Client: The target is the phosphate-specific transport system accessory protein PhoU, from the Terrabacteria group.

Target sequence: MVRTGFSAELDQLRLQVEVMGVRVDQNLERMRAFLASGDLTIAQQAIDADDDIDAMNLSLTERCYDLLAREAPVASDLRFVISVMRVLGELERIGDLSLRVAKIGIDWDVIHQYNVTYDILVSMADTAVDLYRQALSAWSSQDLAQADHLARSGRVLDLANEHLARELLRLDGPTAVPAALHSLVVGKALDRIADHAAIIGSRLRYLLTGDPGHLAAEIR

Starting minibinder sequence: MDFDRFEKIIDRLKKLAKKSDKSDGGVQKVLRKILRKVIKAFMNLSKGDDTDDELDDIEDIIRDLED

The predicted pose of the binder on its target:
């Protein structure tokens, strides 16, 4: 086994996951800024930037398959490559969910008419972005305590979802139906972003400890 | 699992709302009643509750409106 060459490839893979994570962060910030302002130029920028994220995901996934085929890694090295592949999947899903919010487009105007539910959605977006940034920090630092904290945060938006639903039941007026439908889509996308960020934490716990018991939280 | 079904229901309702003339008060009343059922199903789904019966009822009403 060429230890220095393979070890360098694993280090490069870890760094490239971080680079992809930064590109996803940039699109999540575009999503949050679009939701806060209704600026369709920002929404279009998020849509346009996704091609680069998709290309990075494909490239890194292919590199993982190539490493598995060439090196036949075992033990912790196998665990690392498998964990990278799972984290790449989580990053791709988070990026896709941020696009669902951006693609609301002009229908943002309808959501914005209802201050209470709009404010809940903006707050949920701030929380989702914060959780995602915790995932980047945990990955970058390879820190078990950060990973553990993040993995336990998977249901952090449950109360906000209940609050959103209760307020949506109170909407009235000629645009209440479309406002509620778009708000449910946005709220669910934000909830899923938070869930996927927490799954990165569970994956990192598994990577750092070797204990498959940490993976049980991903099912829920 | 139920989330994918829920999203499809939302898409069908968005299409019905677009298709309906906003001046048609009878259709708008039915859409608002369905919406309340969908929001309740959303709350139950978020809690992890079984929502199959609620979604069945909602889908039946949507089908009647699509015809």
């Amino acid at each position: 086994m060429v230890r220095t060459g393979f070890s360098a490839e694993l280090d490069q893979l870890r760094l490239q996951v971080e680079v992809m994570g930064v590109r996803v962060d940039q699109n999540l910030e575009r999503m949050r800024a679009f939701l806060a302002s209704g600026d369709l130029t920002i929404a279009q920028q998020a849509i346009d930037a996704d091609d680069d994220i998709d290309a990075m995901n494909l490239s890194l996934t292919e590199r993982c398959y190539d490493l598995l085929a060439r090196e036949a890694p075992v033990a912790s090295d196998l665990r690392f490559v498998i964990s990278v592949m799972r984290v790449l999947g989580e990053l791709e899903r988070i990026g896709d969910l941020s696009l669902r919010v951006a693609k609301i487009g002009i229908d943002w105007d309808v959501i914005h008419q209802y201050n209470v539910t709009y404010d809940i959605l903006v707050s949920m977006a701030d929380t989702a972005v914060d959780l995602y940034r915790q995932a980047l920090s945990a990955w970058s630092s390879q820190d078990l305590a950060q990973a553990d904290h993040l993995a336990r945060s998977g249901r952090v938006l449950d109360l906000a979802n209940e609050h959103l639903a209760r307020e949506l039941l109170r909407l009235d007026g000629p645009t209440a139906v479309p406002a509620a439908l778009h708000s449910l889509v946005v709220g669910k996308a934000l909830d899923r972003i938070a869930d996927h960020a927490a799954i990165i934490g569970s994956r990192l716990r598994y990577l750092l400890t070797g204990d498959p018991g940490h993976l049980a939280a991903e099912i829920r | 699992m139920d989330f994918d079904r829920f999203e499809k229901i939302i898409d069908r309702l968005k299409k019905l709302a677009k298709k309906s003339d906003k001046s048609d008060g009878g259709v708008q009343k039915v859409l608002r009643k369905i919406l309340r059922k969908v929001i309740k199903a959303f709350m139950n789904l978020s809690k992890g509750d079984d929502t199959d019966d609620e979604l069945d009822d909602i889908e039946d009403i949507i089908r009647d409106l699509e015809d």

Consultant: Every structure and binding outcome discussed here is computed, not measured.

Client: The first variant is L13W. The binder's Leu13, in helix 1, rests against the target's Leu181. Is this predicted to be the better binder?

Consultant: No, it is predicted to be worse than the starting design, which stays. The model cannot place this variant reliably, so its contacts are unknown. Tryptophan may be too bulky for the space beside target Leu181.

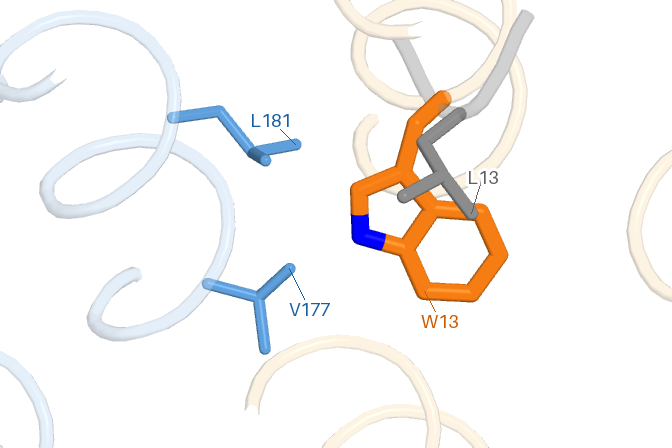
L13W with target Val177 and Leu181, showing the old side chain in gray, the new one in orange and target residues in blue. Throughout, dashed lines are the polar contacts of just the one model drawn; only those that persist from model to model count as bonds in the text.

Client: In helix 2, the binder's Phe42 lies against target Asn161, Leu184 and Lys188. F42Y: good idea or bad idea for binding?

Consultant: Good idea: predicted affinity rises over the start. Tyr42 keeps those contacts and adds a hydrogen bond to target Asn161. The likely benefit is a hydroxyl that finds a polar partner without sacrificing the ring's packing. F42Y is carried forward.

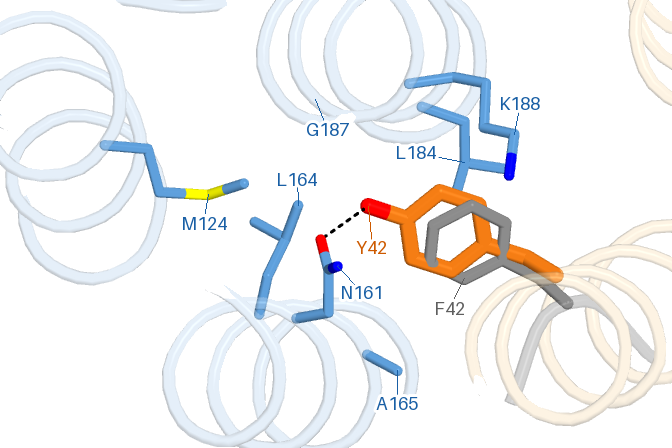
F42Y with target residues including Asn161, Leu184 and Lys188.

Client: Would F6E+K14S count as affinity-maturing? In binder helix 1, Phe6 touches target Lys188, and Lys14 touches target Leu181 and His182.

Consultant: No, predicted affinity falls far below that of the best design so far. Glu6 forms a salt bridge with target Lys188, but Ser14 only grazes target Val185. The binder shifts: its Phe3 and Glu7 lose packing, its Ile10 trades target Leu181 for Lys188, and its Ala17 meets target Leu181 and His182. Lost nonpolar surface may be the cause, though neither replacement can be blamed alone. Both are dropped.

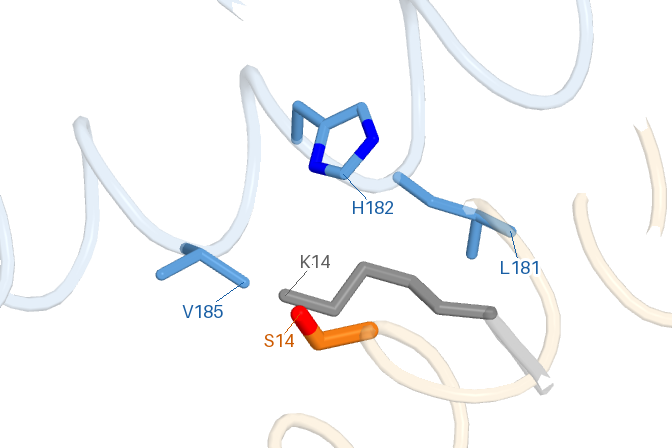
K14S with target Leu181, His182 and Val185.

Client: The binder's Ser46, in helix 2, sits against target Asn161. Is S46P predicted to bind better?

Consultant: No, it is predicted to bind worse, so serine stays. Pro46 makes only a glancing contact with target Arg155. Proline lacks the backbone hydrogen that helices use for bonding, so it may distort this part of helix 2.

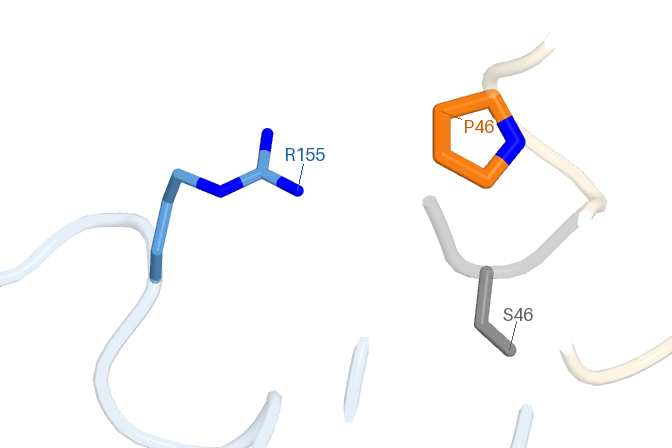
S46P with target Arg155, the old binder superimposed on the new pose.

Client: The binder's Glu7, in helix 1, packs and forms a salt bridge with target Arg100, while its Ser46 touches target Asn161. Is E7L+S46N a good or bad idea?

Consultant: A good one, as modelled affinity rises. Leu7 lies against target Arg100 and Val185, while Asn46 keeps the contact with target Asn161 and hydrogen-bonds to Lys188. Extra nonpolar packing, the new hydrogen bond or both could outweigh the lost salt bridge. The pair joins F42Y in the best design so far.

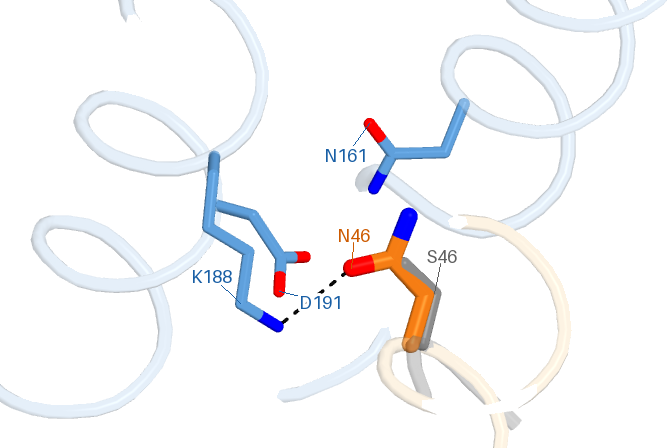
S46N with target Asn161, Lys188 and Asp191.

Client: Would D52E mature affinity? The binder's Asp52, in helix 3, has no consistent contact with the target.

Consultant: No, predicted affinity stays about flat, and Asp52 is retained. Glu52 finds no partner either, and binder Leu45 loses its packing against target Lys188. Keeping the same charge away from the interface probably changes little.

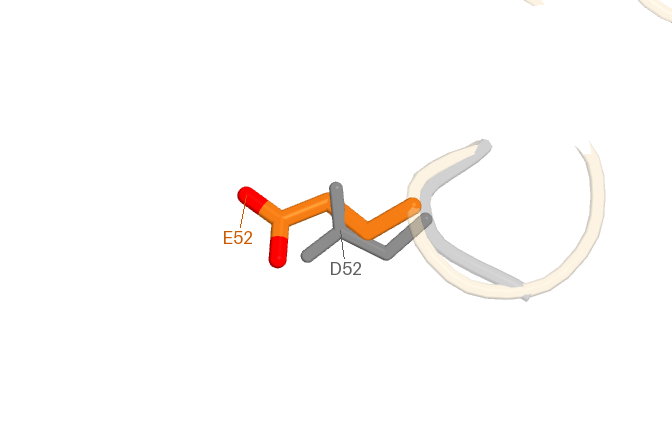
D52E, with no target residue near enough to be drawn.

Client: The binder's Leu45, in helix 2, leans on target Lys188. Is L45Q predicted to be the better binder?

Consultant: No, it is predicted to be comparable, so leucine stays. Gln45 hydrogen-bonds to that lysine, while binder Arg32 loses its hydrogen bond to the backbone of target Gly173. Lysine offers both a nonpolar stem and a charged tip, which may be why either partner serves.

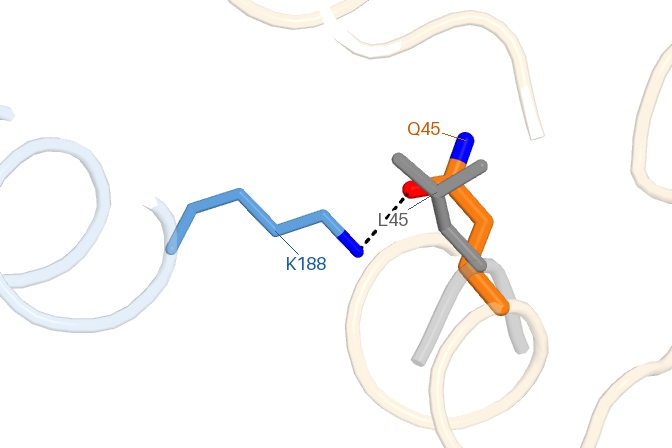
L45Q with target Lys188.

Client: N46D: good or bad for binding? The binder's Asn46 touches target Asn161 and hydrogen-bonds to Lys188.

Consultant: Bad: predicted binding drops, and Asn46 stays. Asp46 makes a salt bridge with target Lys188 and touches Arg220, but it also sits close to the target's Asp191. Repulsion between the acids probably outweighs the salt bridge, making a neutral amide the better match.

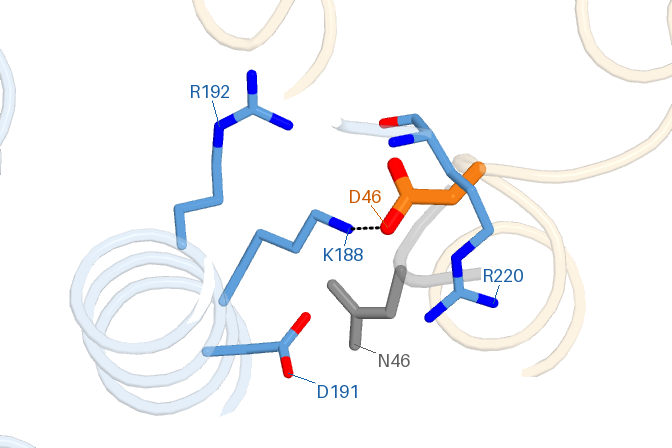
N46D with target Lys188, Asp191, Arg192 and Arg220, the old binder superimposed on the new pose.

Client: In helix 1, binder Asp11 forms a salt bridge with target Arg100. In helix 2, binder Ile39 nestles among target Ala165, Leu168, Leu169 and Leu184. Would D11Y+I39Y be affinity-maturing?

Consultant: No, it erodes predicted affinity severely, and neither replacement is kept. No trustworthy bound arrangement emerges, so contacts cannot explain the result. Tyrosine might overcrowd the patch around binder position 39, but the removal of Asp11's charge could also matter.

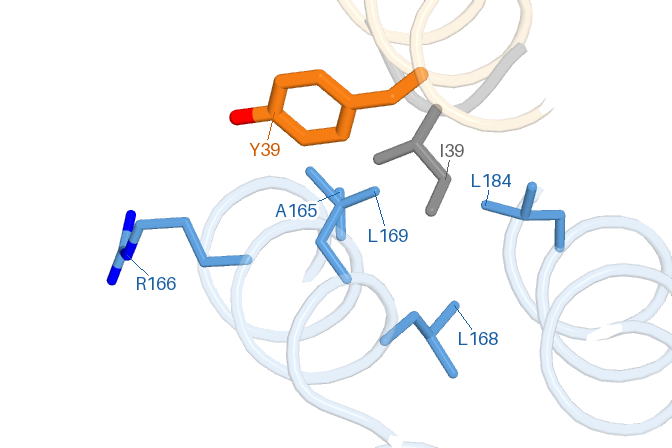
I39Y with target Ala165, Arg166, Leu168, Leu169 and Leu184.

Client: The binder's Lys47, in helix 2, only brushes target Arg155. Is K47E predicted to bind better?

Consultant: No, the prediction is worse, so lysine remains. Glu47 has no lasting target contact. Elsewhere, binder Arg32 loses its hydrogen bond to target Gly173, binder Leu35 leaves target Leu181, and binder Tyr42 leaves target Ala165. Reversing the charge may unsettle helix 2, though the local contacts do not show why.

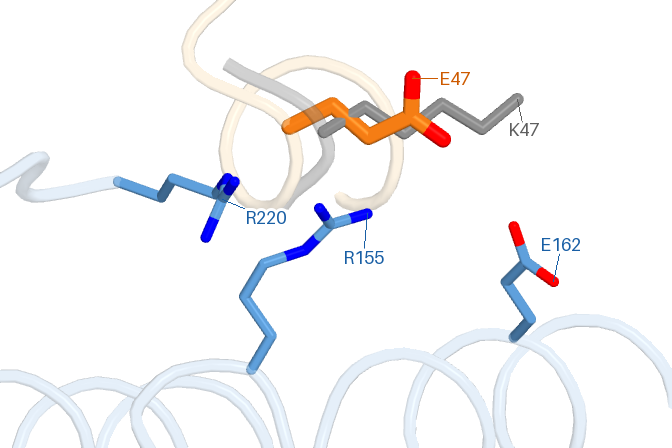
K47E with target Arg155, Glu162 and Arg220.

Client: Back in helix 1, binder Lys14 lies along target Leu181 and His182. K14L: good idea or bad?

Consultant: Good idea: computed affinity rises. Leu14 keeps those contacts and also reaches target Pro178, although binder Arg32 loses its salt bridge with target Asp172. The lysine probably serves mainly as a hydrocarbon chain here, and leucine supplies that surface without a charge. K14L joins the best design so far.

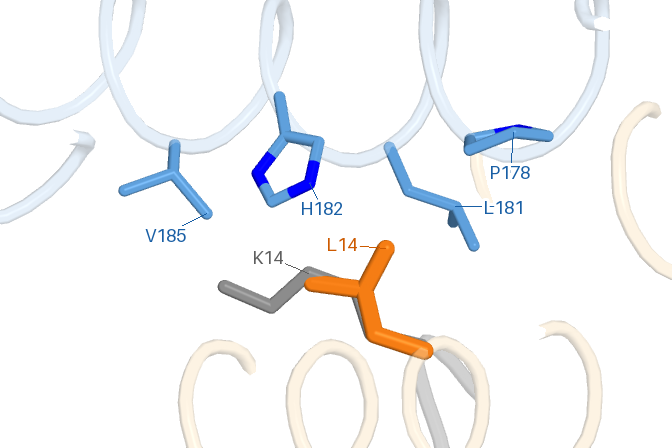
K14L with target Pro178, Leu181, His182 and Val185.

Client: Would D11S be a maturing change, given binder Asp11's salt bridge with target Arg100?

Consultant: No, expected affinity is about level, and Asp11 stays. Ser11 makes no regular contact with the target, which suggests that the salt bridge adds little. Charged pairs often gain barely more than they pay for shedding water.

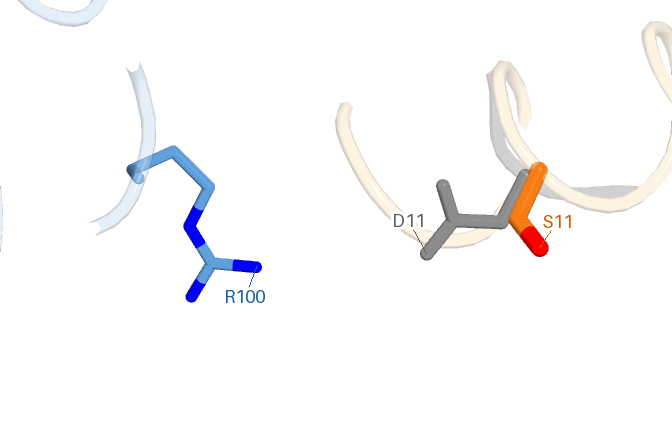
D11S with target Arg100.

Client: Binder Ile39 contacts target Ala165, Leu168, Leu169 and Leu184. Is the I39P variant predicted to be the better binder?

Consultant: No, it is predicted to be far worse and is dropped. Pro39 retains only target Ala165 and Leu169, and binder Arg36 also comes away from Leu169. Proline probably both underfills this hydrophobic patch and disturbs the helix that faces it.

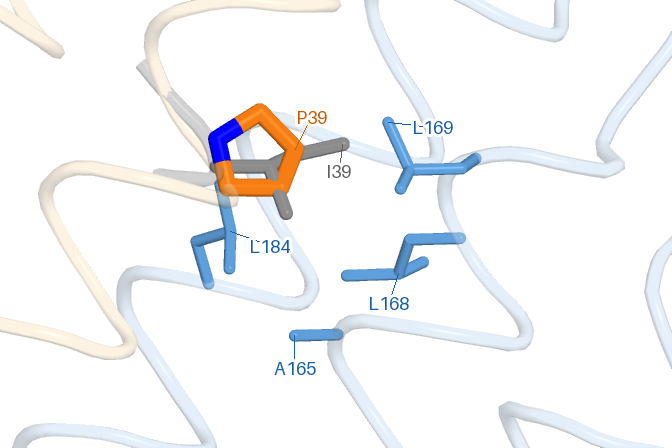
I39P with target Ala165, Leu168, Leu169 and Leu184.

Client: In helix 2, binder Leu35 fits against target Val177, Ala180 and Leu181. Is L35Y good or bad for binding?

Consultant: Bad, since modelled binding drops, and leucine stays. Tyr35 hydrogen-bonds to the backbone of target Leu168 and still touches Ala180, but gives up Val177 and Leu181. Unlike at binder position 42, the hydrogen bond comes at the expense of packing, which seems a poor trade.

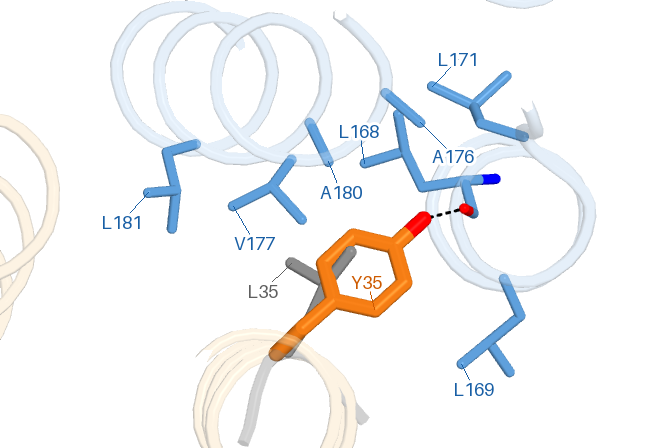
L35Y with target residues including Leu168, Val177, Ala180 and Leu181.

Client: The binder's Asp57, in helix 3, has no stable partner on the target. Would D57E mature affinity?

Consultant: No, computed affinity is essentially unchanged, so Asp57 remains. Glu57 does not engage the target either, and a slightly longer acid presumably has nothing to gain there.

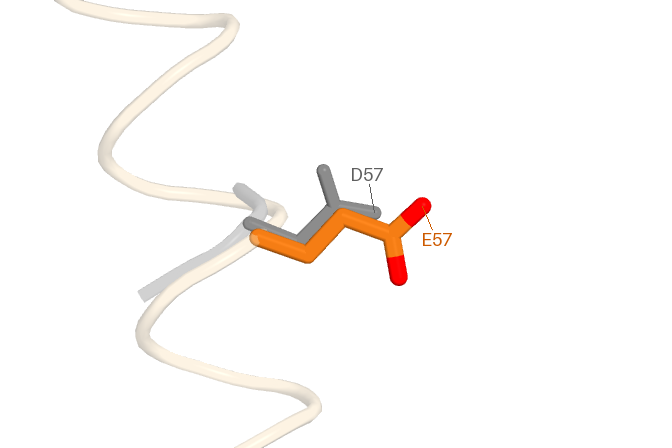
D57E, with no target residue close enough to show.

Client: Binder Lys40 is in helix 2 and makes no persistent target contact. Is K40F predicted to bind better?

Consultant: No, it is predicted to be comparable and is not adopted. Phe40 does reach target Leu169. The binder's Arg36 and Ile39 already touch that leucine, so further coverage may add little.

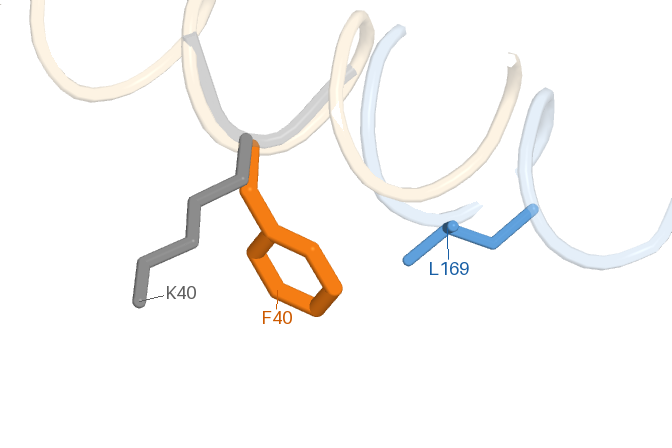
K40F with target Leu169.

Client: I39L+L45A: good idea or bad? Binder Ile39 sits on target Ala165, Leu168, Leu169 and Leu184, while binder Leu45 now just skims target Lys188.

Consultant: Neither, really. Predicted binding holds steady, and the pair is left out. Leu39 covers the same patch, while Ala45 has no steady partner. Binder Phe3 gains target Ala189, binder Tyr42 loses target Leu164 and Gly187, and binder Asn46 moves its hydrogen bond from target Lys188 to the backbone of Asp158. Leucine seems a fair substitute for isoleucine, though the replacements could be offsetting each other.

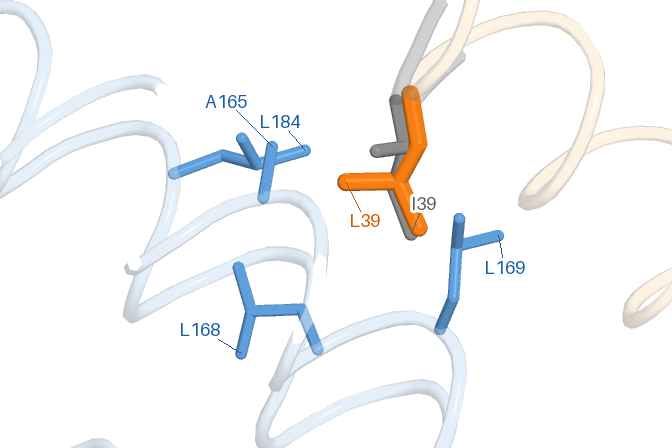
I39L with target Ala165, Leu168, Leu169 and Leu184.

Client: Binder Leu14 rests on target Pro178, Leu181 and His182. Would L14Y be affinity-maturing?

Consultant: No, it erodes predicted affinity, so Leu14 stays. Tyr14 keeps those neighbors and hydrogen-bonds to target Asp107, and binder Arg32 regains its salt bridge with target Asp172. However, binder Asp11 loses its bridge to target Arg100, and binder Tyr42 loses target Leu164. The larger ring may strain the overall fit, but these mixed changes give no clear explanation.

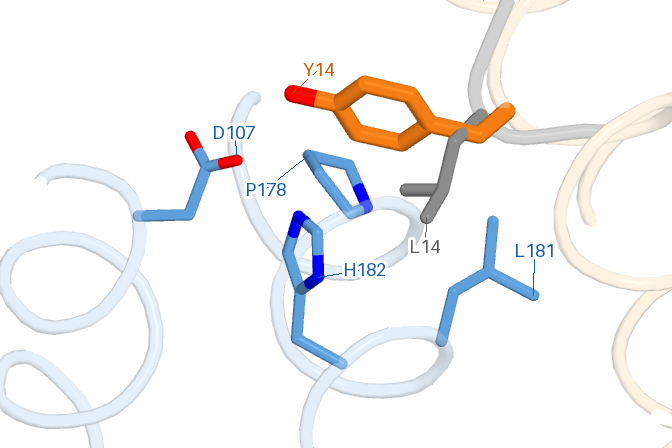
L14Y with target Asp107, Pro178, Leu181 and His182.

Client: Which design is best overall?

Consultant: The one carrying E7L+K14L+F42Y+S46N. It is predicted to bind far better than the start, and its interface is modelled with confidence.

Final sequence: MDFDRFLKIIDRLLKLAKKSDKSDGGVQKVLRKILRKVIKAYMNLNKGDDTDDELDDIEDIIRDLED

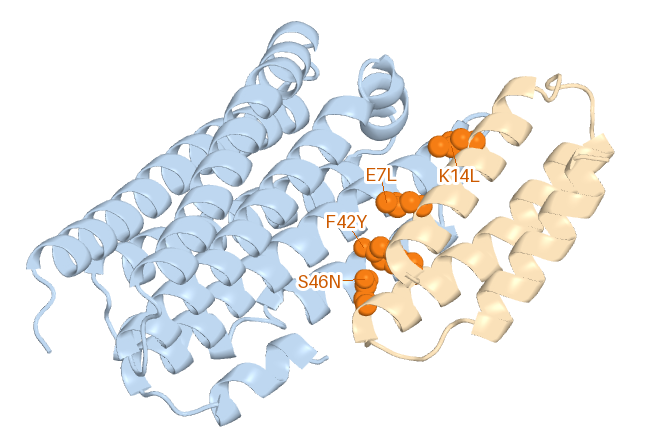
The whole final complex, with the target pale blue, the binder pale orange and side chains that differ from the start as orange spheres.

Client: What does this target want from a binder?

Consultant: The predictions favor medium-sized aliphatic side chains against its hydrophobic helical surface. From binder helix 1, Leu7, Ile10, Leu13 and Leu14 together cover target Pro178, Leu181, His182 and Val185, with binder Phe3 and Phe6 extending the packing to target Lys188 and Leu184. From binder helix 2, Leu35 and Ile39 cover the patch formed by target Ala165, Leu168, Leu169, Val177 and Ala180.

They also favor neutral hydrogen-bonding groups that preserve packing: binder Tyr42 for target Asn161, and binder Asn46 for target Lys188, although Asn46's gain over serine is seen only together with Leu7. The replacements tried singly at binder positions 11, 40, 45, 52 and 57 make little predicted difference.

On the binder, the predictions argue against large aromatics at 13, 14 and 35, proline at 39 or 46, acids at 46 or 47, and the pairs F6E+K14S and D11Y+I39Y. Overall, they favor a new polar bond when the existing nonpolar fit survives it.